The target is a bacterial rhodanese domain-containing protein: MSFEIINARMVKAYMQDKNAVLIDLRPQNEYLQEHVEGAVHMEMNTFEREIVRYDKTAVLIFYCDRGANSMIAARRADEMGYAAKSVIGGYGAFG

The starting binder is a nanobody, numbered sequentially along its chain: QVQLVESGGGSVQAGGSLRLSCAASGRTSSINFMAWFRQAPGKERENVAVINSFGDLIYYAESVKGRFTISRDNAKNTVYLQMNSLKPEDTAVYYCAAEIAGGRGVLKPSDYDYWGQGTQVTVSS

Predicted complex (target, then binder):
């Protein structure tokens, strides 16, 4: 299975599903100041341990600053058995 | 519908300690973040500390880092603020706040949906 790349406009629709989890991979400081509505925060170096709290039916939607880390994270989550998506263009694409 | 009740405020001398409690009731399972804010006379309400519902994301304002500790007891739906090494500039009304919507931030008063009544902390030199 492969992960899906999505644009920021699609995220609101996916978040209507209660199995969807939006994950902000930016530094904690940036997340605390401002983040996409509904996002939870994870660190790039620990997210694999954190996502295990979600059922494998969860749809994990990652974003970071510009998109590179979220693509890596989505691929790794997909390899762990999650339905994973990465937001192209990162946080800036939401605004 | 969430209700927040602070307790534990009072007067201490500089260098002393106080522990504030915030008991949450109502639809507490919807709470994403809880925070302590404070407001000194003539000043804006400012963030002091933030904790998420899991207890694994914690933030402190720089002015209190190393002296204050936020913690939670999920069985009691209660958040605590342990305040050590208190200084006169810590004198303020301390407010507990809860955020239930997946908002866009957690550091500003406008990010929070429910507020307690406040508890006075006075630190004399």

The site runs from the target's helical Gln28, Tyr31, Leu32 and Gln33, through a loop spanning Glu34 to Ala39, to a strand carrying His41, and includes Glu50 and Arg53 on another helix. The nanobody meets it with all three binding loops: CDR1 (position 33), CDR2 (around 54–59) and CDR3 (around 99–107).

Every structure and change in binding here comes from computation, not measurement. Each variant is compared with its parent, the best design so far. Edited residues are the binder's, and their contact partners are the target's.

The first variant combines Ile58Thr and Gly103Arg, at residues whose backbones hydrogen-bond to Gln28 and His35, respectively. Relative to the parent, the pair is predicted to disfavor complex formation. No reliable binding pose emerges, so contacts cannot explain the loss.

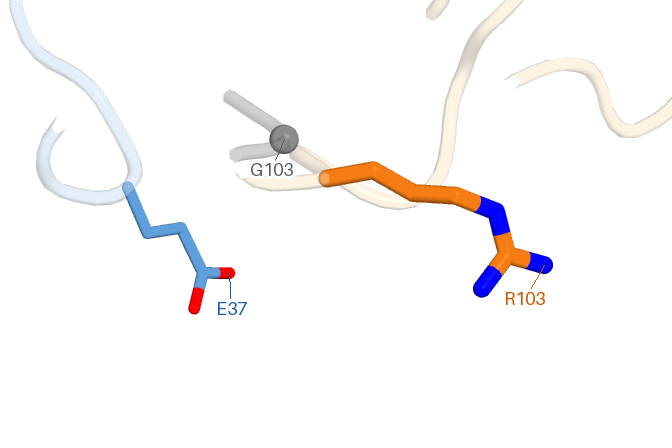
Gly103Arg near Glu37, with the old side chain gray, the new one orange and target residues blue. Throughout, dashed lines are the polar contacts of just the one model drawn; a bond that most other predictions lack is treated as absent in the text.

Next come Gly102Ile, Gly103Arg and Val106Gln. The three original residues make backbone hydrogen bonds to Gly38, His35 and Leu32, in that order, and Val106 also rests against Leu32. This variant is predicted to be affinity-enhancing and becomes the parent. Ile102 and Arg103 only graze the target, but Gln106 keeps both Leu32 contacts and adds a hydrogen bond to His35. Its amide offers polar chemistry that valine lacks, a plausible but unisolated source of the gain.

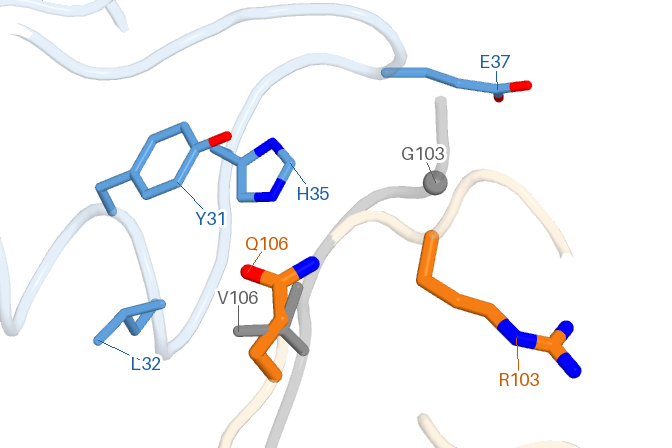
Val106Gln and Gly103Arg beside target Tyr31, Leu32, His35 and Glu37.

Ile100Gly, Ile102Gly and Gln106Leu alter a residue with no steady contact, one brushing Glu37 and Gly38, and the glutamine bridging Leu32 and His35. Of the two designs, the better predicted binder is by far the parent. The variant cannot be placed with confidence. Leucine's side chain cannot hydrogen-bond, and two new glycines may loosen the loop.

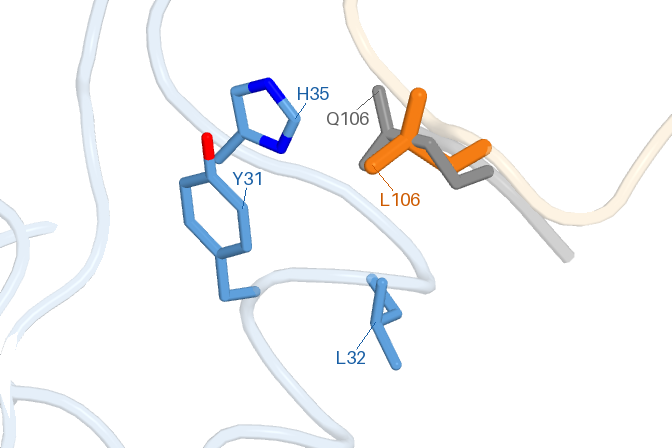
Gln106Leu beside target Tyr31, Leu32 and His35.

Now take Tyr59Phe, Gly105Lys and Leu107Val. Tyr59 lies against Asn29 and Leu32, Gly105 skims residues 32–35, and Leu107 leans on Leu32 and Gln33. With these edits, predicted binding goes down sharply, and the pose is uncertain. Lysine may crowd a spot close to the target, or valine may fall short of leucine's reach.

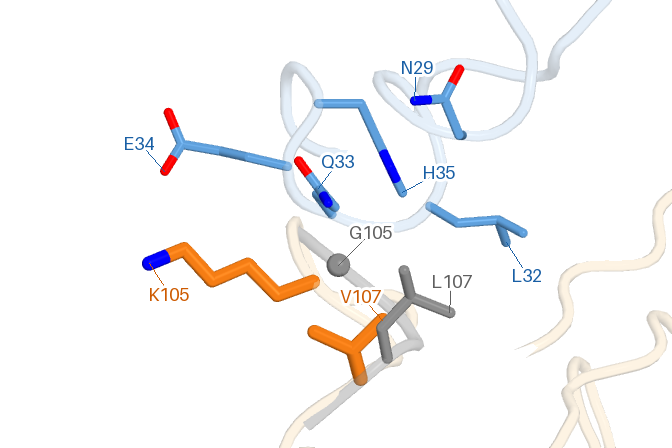
Gly105Lys and Leu107Val along target Asn29 and Leu32 through His35.

Leu57Val, Arg104Gly and Gln106Leu follow. Leu57 nestles among Gln28, Tyr31 and Leu32; Arg104 bonds backbone to backbone with His35 and lies against Glu37; Gln106 holds Leu32 and His35. In a word, the prediction is worse, and greatly so. No dependable pose is found. Gln106Leu has now appeared in two large losses, though shortening Leu57 could also cost hydrophobic contact.

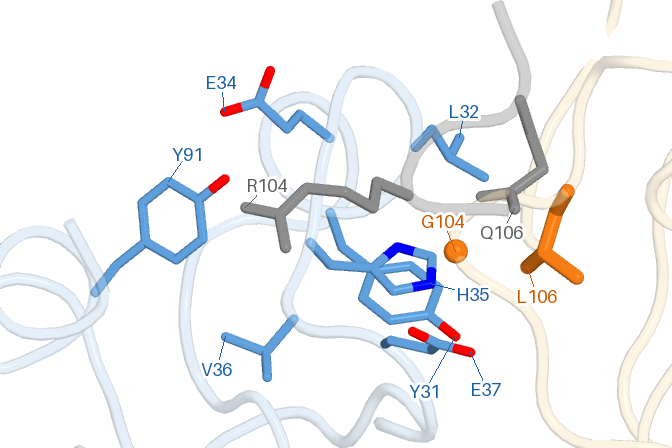
Arg104Gly and Gln106Leu with target Tyr31, Leu32, His35 and Glu37.

Ile100Gly and Arg104Gly together remove one side chain without a steady partner and another that touches Glu37. What we see in the model is steady binding, so the parent stays. Gly104 keeps the His35 bond, which needs only backbone. Meanwhile binder Leu57 reaches His41, and Ile102 settles against Gly38 with a backbone hydrogen bond, perhaps offsetting the lost Glu37 contact.

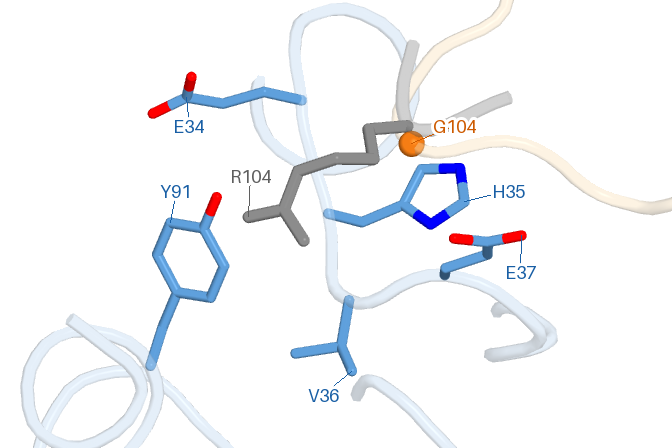
Arg104Gly beside target Glu34 through Glu37 and Tyr91.

Tyr59Arg, Ile102Val and Arg103Ala replace the ring on Asn29 and Leu32, and two residues in light contact with the target's loop. The set seems, in the prediction, to strongly disfavor complex formation and yields no trustworthy pose. Charged arginine may be a poor substitute for a ring beside nonpolar Leu32.

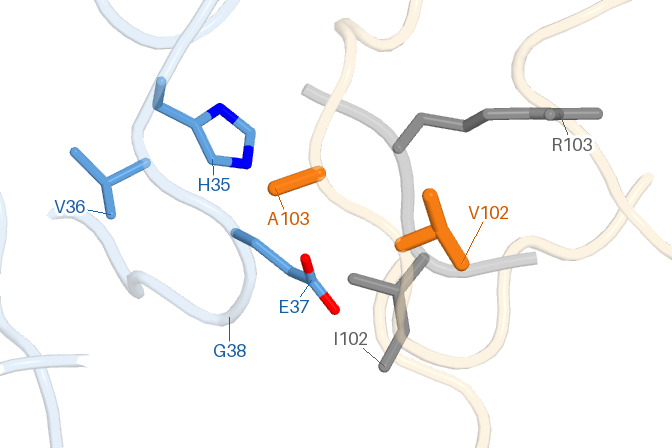
Ile102Val and Arg103Ala beside target His35 through Gly38.

Asp56Ser, Ile58Leu and Tyr59Val all fall in CDR2. Asp56 sits near the like-charged Glu50, Ile58's backbone bonds to Gln28, and Tyr59 covers Asn29 and Leu32. The variant is predicted to be strongly affinity-lowering, with its pose unresolved. Any relief of charge repulsion may be outweighed by losing the ring's broad surface.

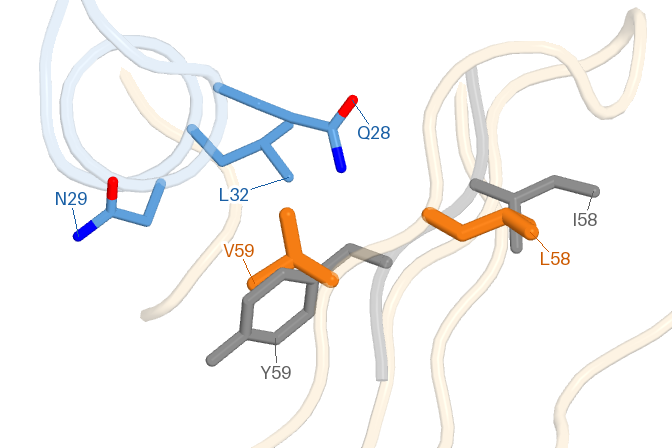
Tyr59Val and Ile58Leu near target Gln28, Asn29 and Leu32.

Ala101Pro changes a residue with no lasting contact, while Arg104Gly again removes the side chain on Glu37. Here the better predicted binder is the variant, which becomes the parent. Gly104 retains the His35 bond, and elsewhere binder Phe54 meets Arg53, Leu57 meets His41, and Ile102 bonds to Gly38's backbone. Pro101 has no steady partner. Since Arg104Gly was neutral alongside Ile100Gly, proline may help by stiffening the loop in a suitable shape.

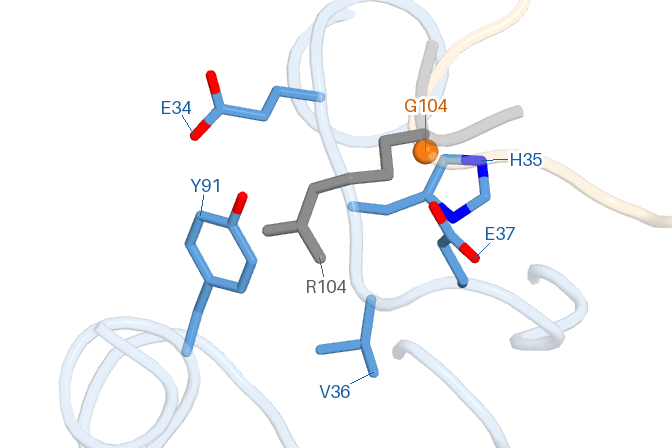
Arg104Gly with target Glu34 through Glu37 and Tyr91.

Consider Tyr59Phe, Glu99Gln and Ile100Gly. Only Tyr59 has a steady contact, with Leu32. If these edits are applied, binding is expected to go up, and all three are carried forward. Phe59 still rests on Leu32, suggesting the hydroxyl is dispensable, while Gln99 and Gly100 gain no partners. The contacts do not explain the improvement, though removing a negative charge might suit this glutamate-bearing site.

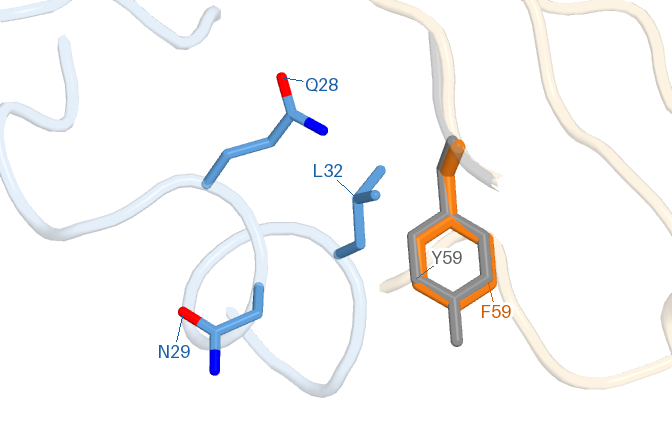
Tyr59Phe near target Gln28, Asn29 and Leu32.

Ile58Phe and Gly105Asp alter the residue bonded to Gln28 and the glycine skimming Leu32, Gln33 and His35. The predicted verdict is much worse, without a convincing pose. Aspartate would bring bulk and negative charge near the target's Glu34, although the new ring at 58 could also be responsible.

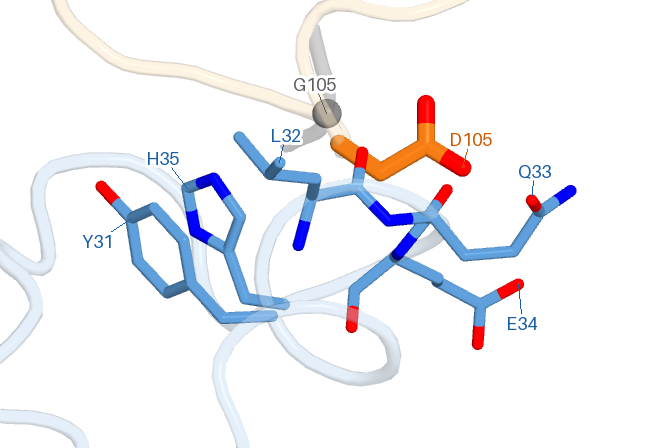
Gly105Asp, laid onto the parent's pose, beside target Tyr31 through His35.

In Arg103Gly, Gly104Ala and Leu107Ile, the first two positions hold His35 through their backbones, and the third touches Leu32 and Gln33. The model shows far looser binding and no settled pose. Position 104 has accommodated arginine before, so alanine's size alone is an unlikely explanation; isoleucine's earlier branch point may fit poorly at 107.

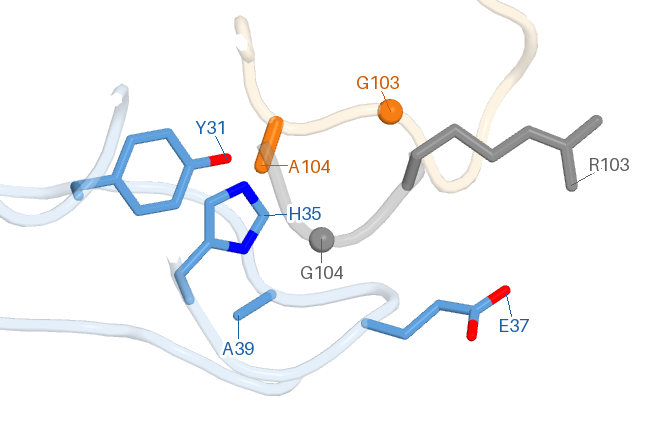
Gly104Ala and Arg103Gly, laid onto the parent's pose, near target Tyr31, His35, Glu37 and Ala39.

Phe59Arg, Ile102Val and Gly105Ala change the ring on Leu32, the residue now bonded to Gly38 and lying against Gly38 and Ala39, and the glycine skimming the helix end. Relative to the parent, they are predicted to disfavor complex formation heavily. The pose is unclear, but losing the ring and trimming Ile102 could both reduce nonpolar contact.

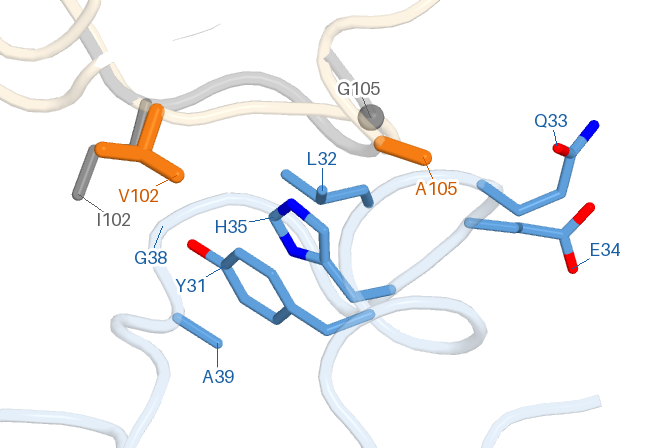
Ile102Val and Gly105Ala, laid onto the parent's pose, near target Leu32, His35, Gly38 and Ala39.

Phe33Trp, Gly104Ser and Leu107Pro involve contacts with Tyr31, with His35, and with Leu32 and Gln33, respectively. The variant is computed to be strongly affinity-lowering and cannot be positioned reliably. Tryptophan may be too large, or proline may distort the backbone while giving up leucine's reach.

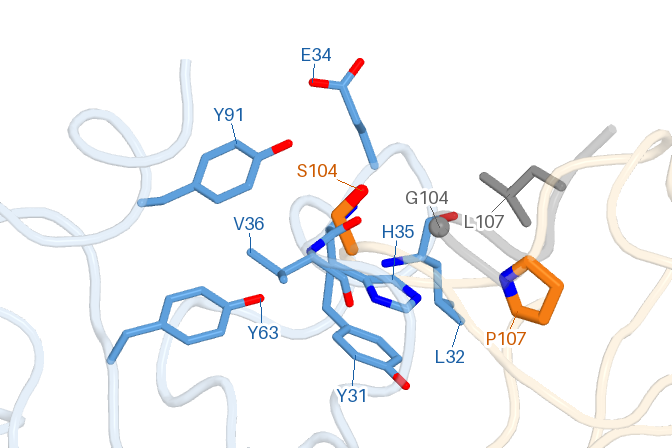
Gly104Ser and Leu107Pro, laid onto the parent's pose, near target Tyr31, Leu32, Glu34 and His35.

Leu57Ile, Arg103Asp and Gln106Arg affect the leucine touching Gln28, Tyr31, Leu32 and His41, plus two of His35's hydrogen-bond partners. The better predicted binder is the parent, by a wide margin. With no credible pose, causes are speculative: aspartate may repel the target's Glu37, and arginine may not reproduce glutamine's fit.

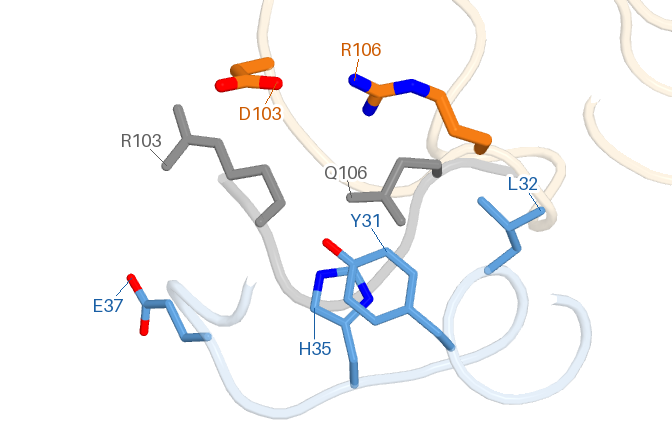
Gln106Arg and Arg103Asp beside target Tyr31, Leu32, His35 and Glu37.

Asp56Thr, Ile58Thr and Arg103Phe replace an aspartate that remains near Glu50 but now forms a salt bridge with Arg53, and two residues whose backbones bond to Gln28 and His35. Predicted binding drops steeply, and no firm pose appears. Threonine cannot make the salt bridge, which is one possible cause.

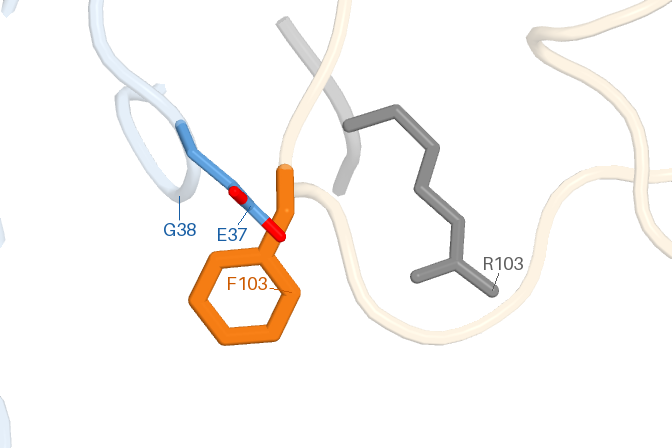
Arg103Phe, laid onto the parent's pose, near target Glu37 and Gly38.

The best design carries Tyr59Phe, Glu99Gln, Ile100Gly, Ala101Pro, Gly102Ile, Gly103Arg, Arg104Gly and Val106Gln. It is predicted to bind far better than the start, with moderate confidence in its interface: QVQLVESGGGSVQAGGSLRLSCAASGRTSSINFMAWFRQAPGKERENVAVINSFGDLIFYAESVKGRFTISRDNAKNTVYLQMNSLKPEDTAVYYCAAQGPIRGGQLKPSDYDYWGQGTQVTVSS

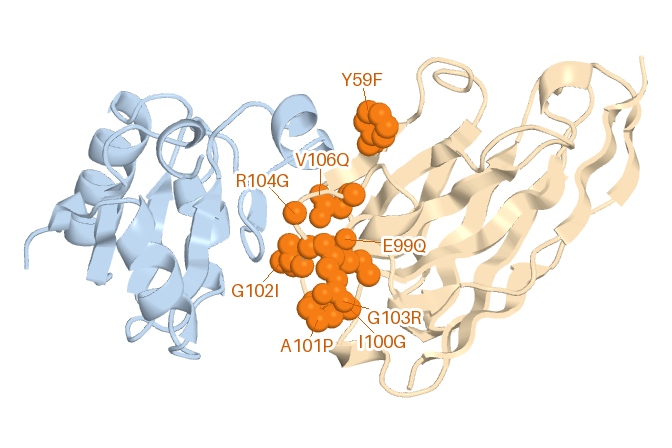
The whole final complex, target pale blue and binder pale orange, with side chains that differ from the start as orange spheres.

The predictions favor a binder that surrounds the target's Leu32 with nonpolar side chains: leucine at 57 and 107 and an aromatic ring at 59. Binder Phe33 rests on Tyr31, while Phe54 and Asp56 engage Arg53. Backbone hydrogen bonds run from binder 58 to Gln28, 102 to Gly38, 103 and 104 to His35, and 106 to Leu32, so loop shape probably matters as much as side-chain chemistry. The favored CDR3 has proline at 101, isoleucine at 102, arginine at 103, glycines at 104 and 105, and a glutamine at 106 that also bonds to His35.

The changes to avoid, on these predictions, are losing the ring at 59, adding a side chain at 105, and replacing Asp56, Leu57, Ile58, Gln106 or Leu107. Each was tried only alongside other edits, so none is individually established as the cause of a loss.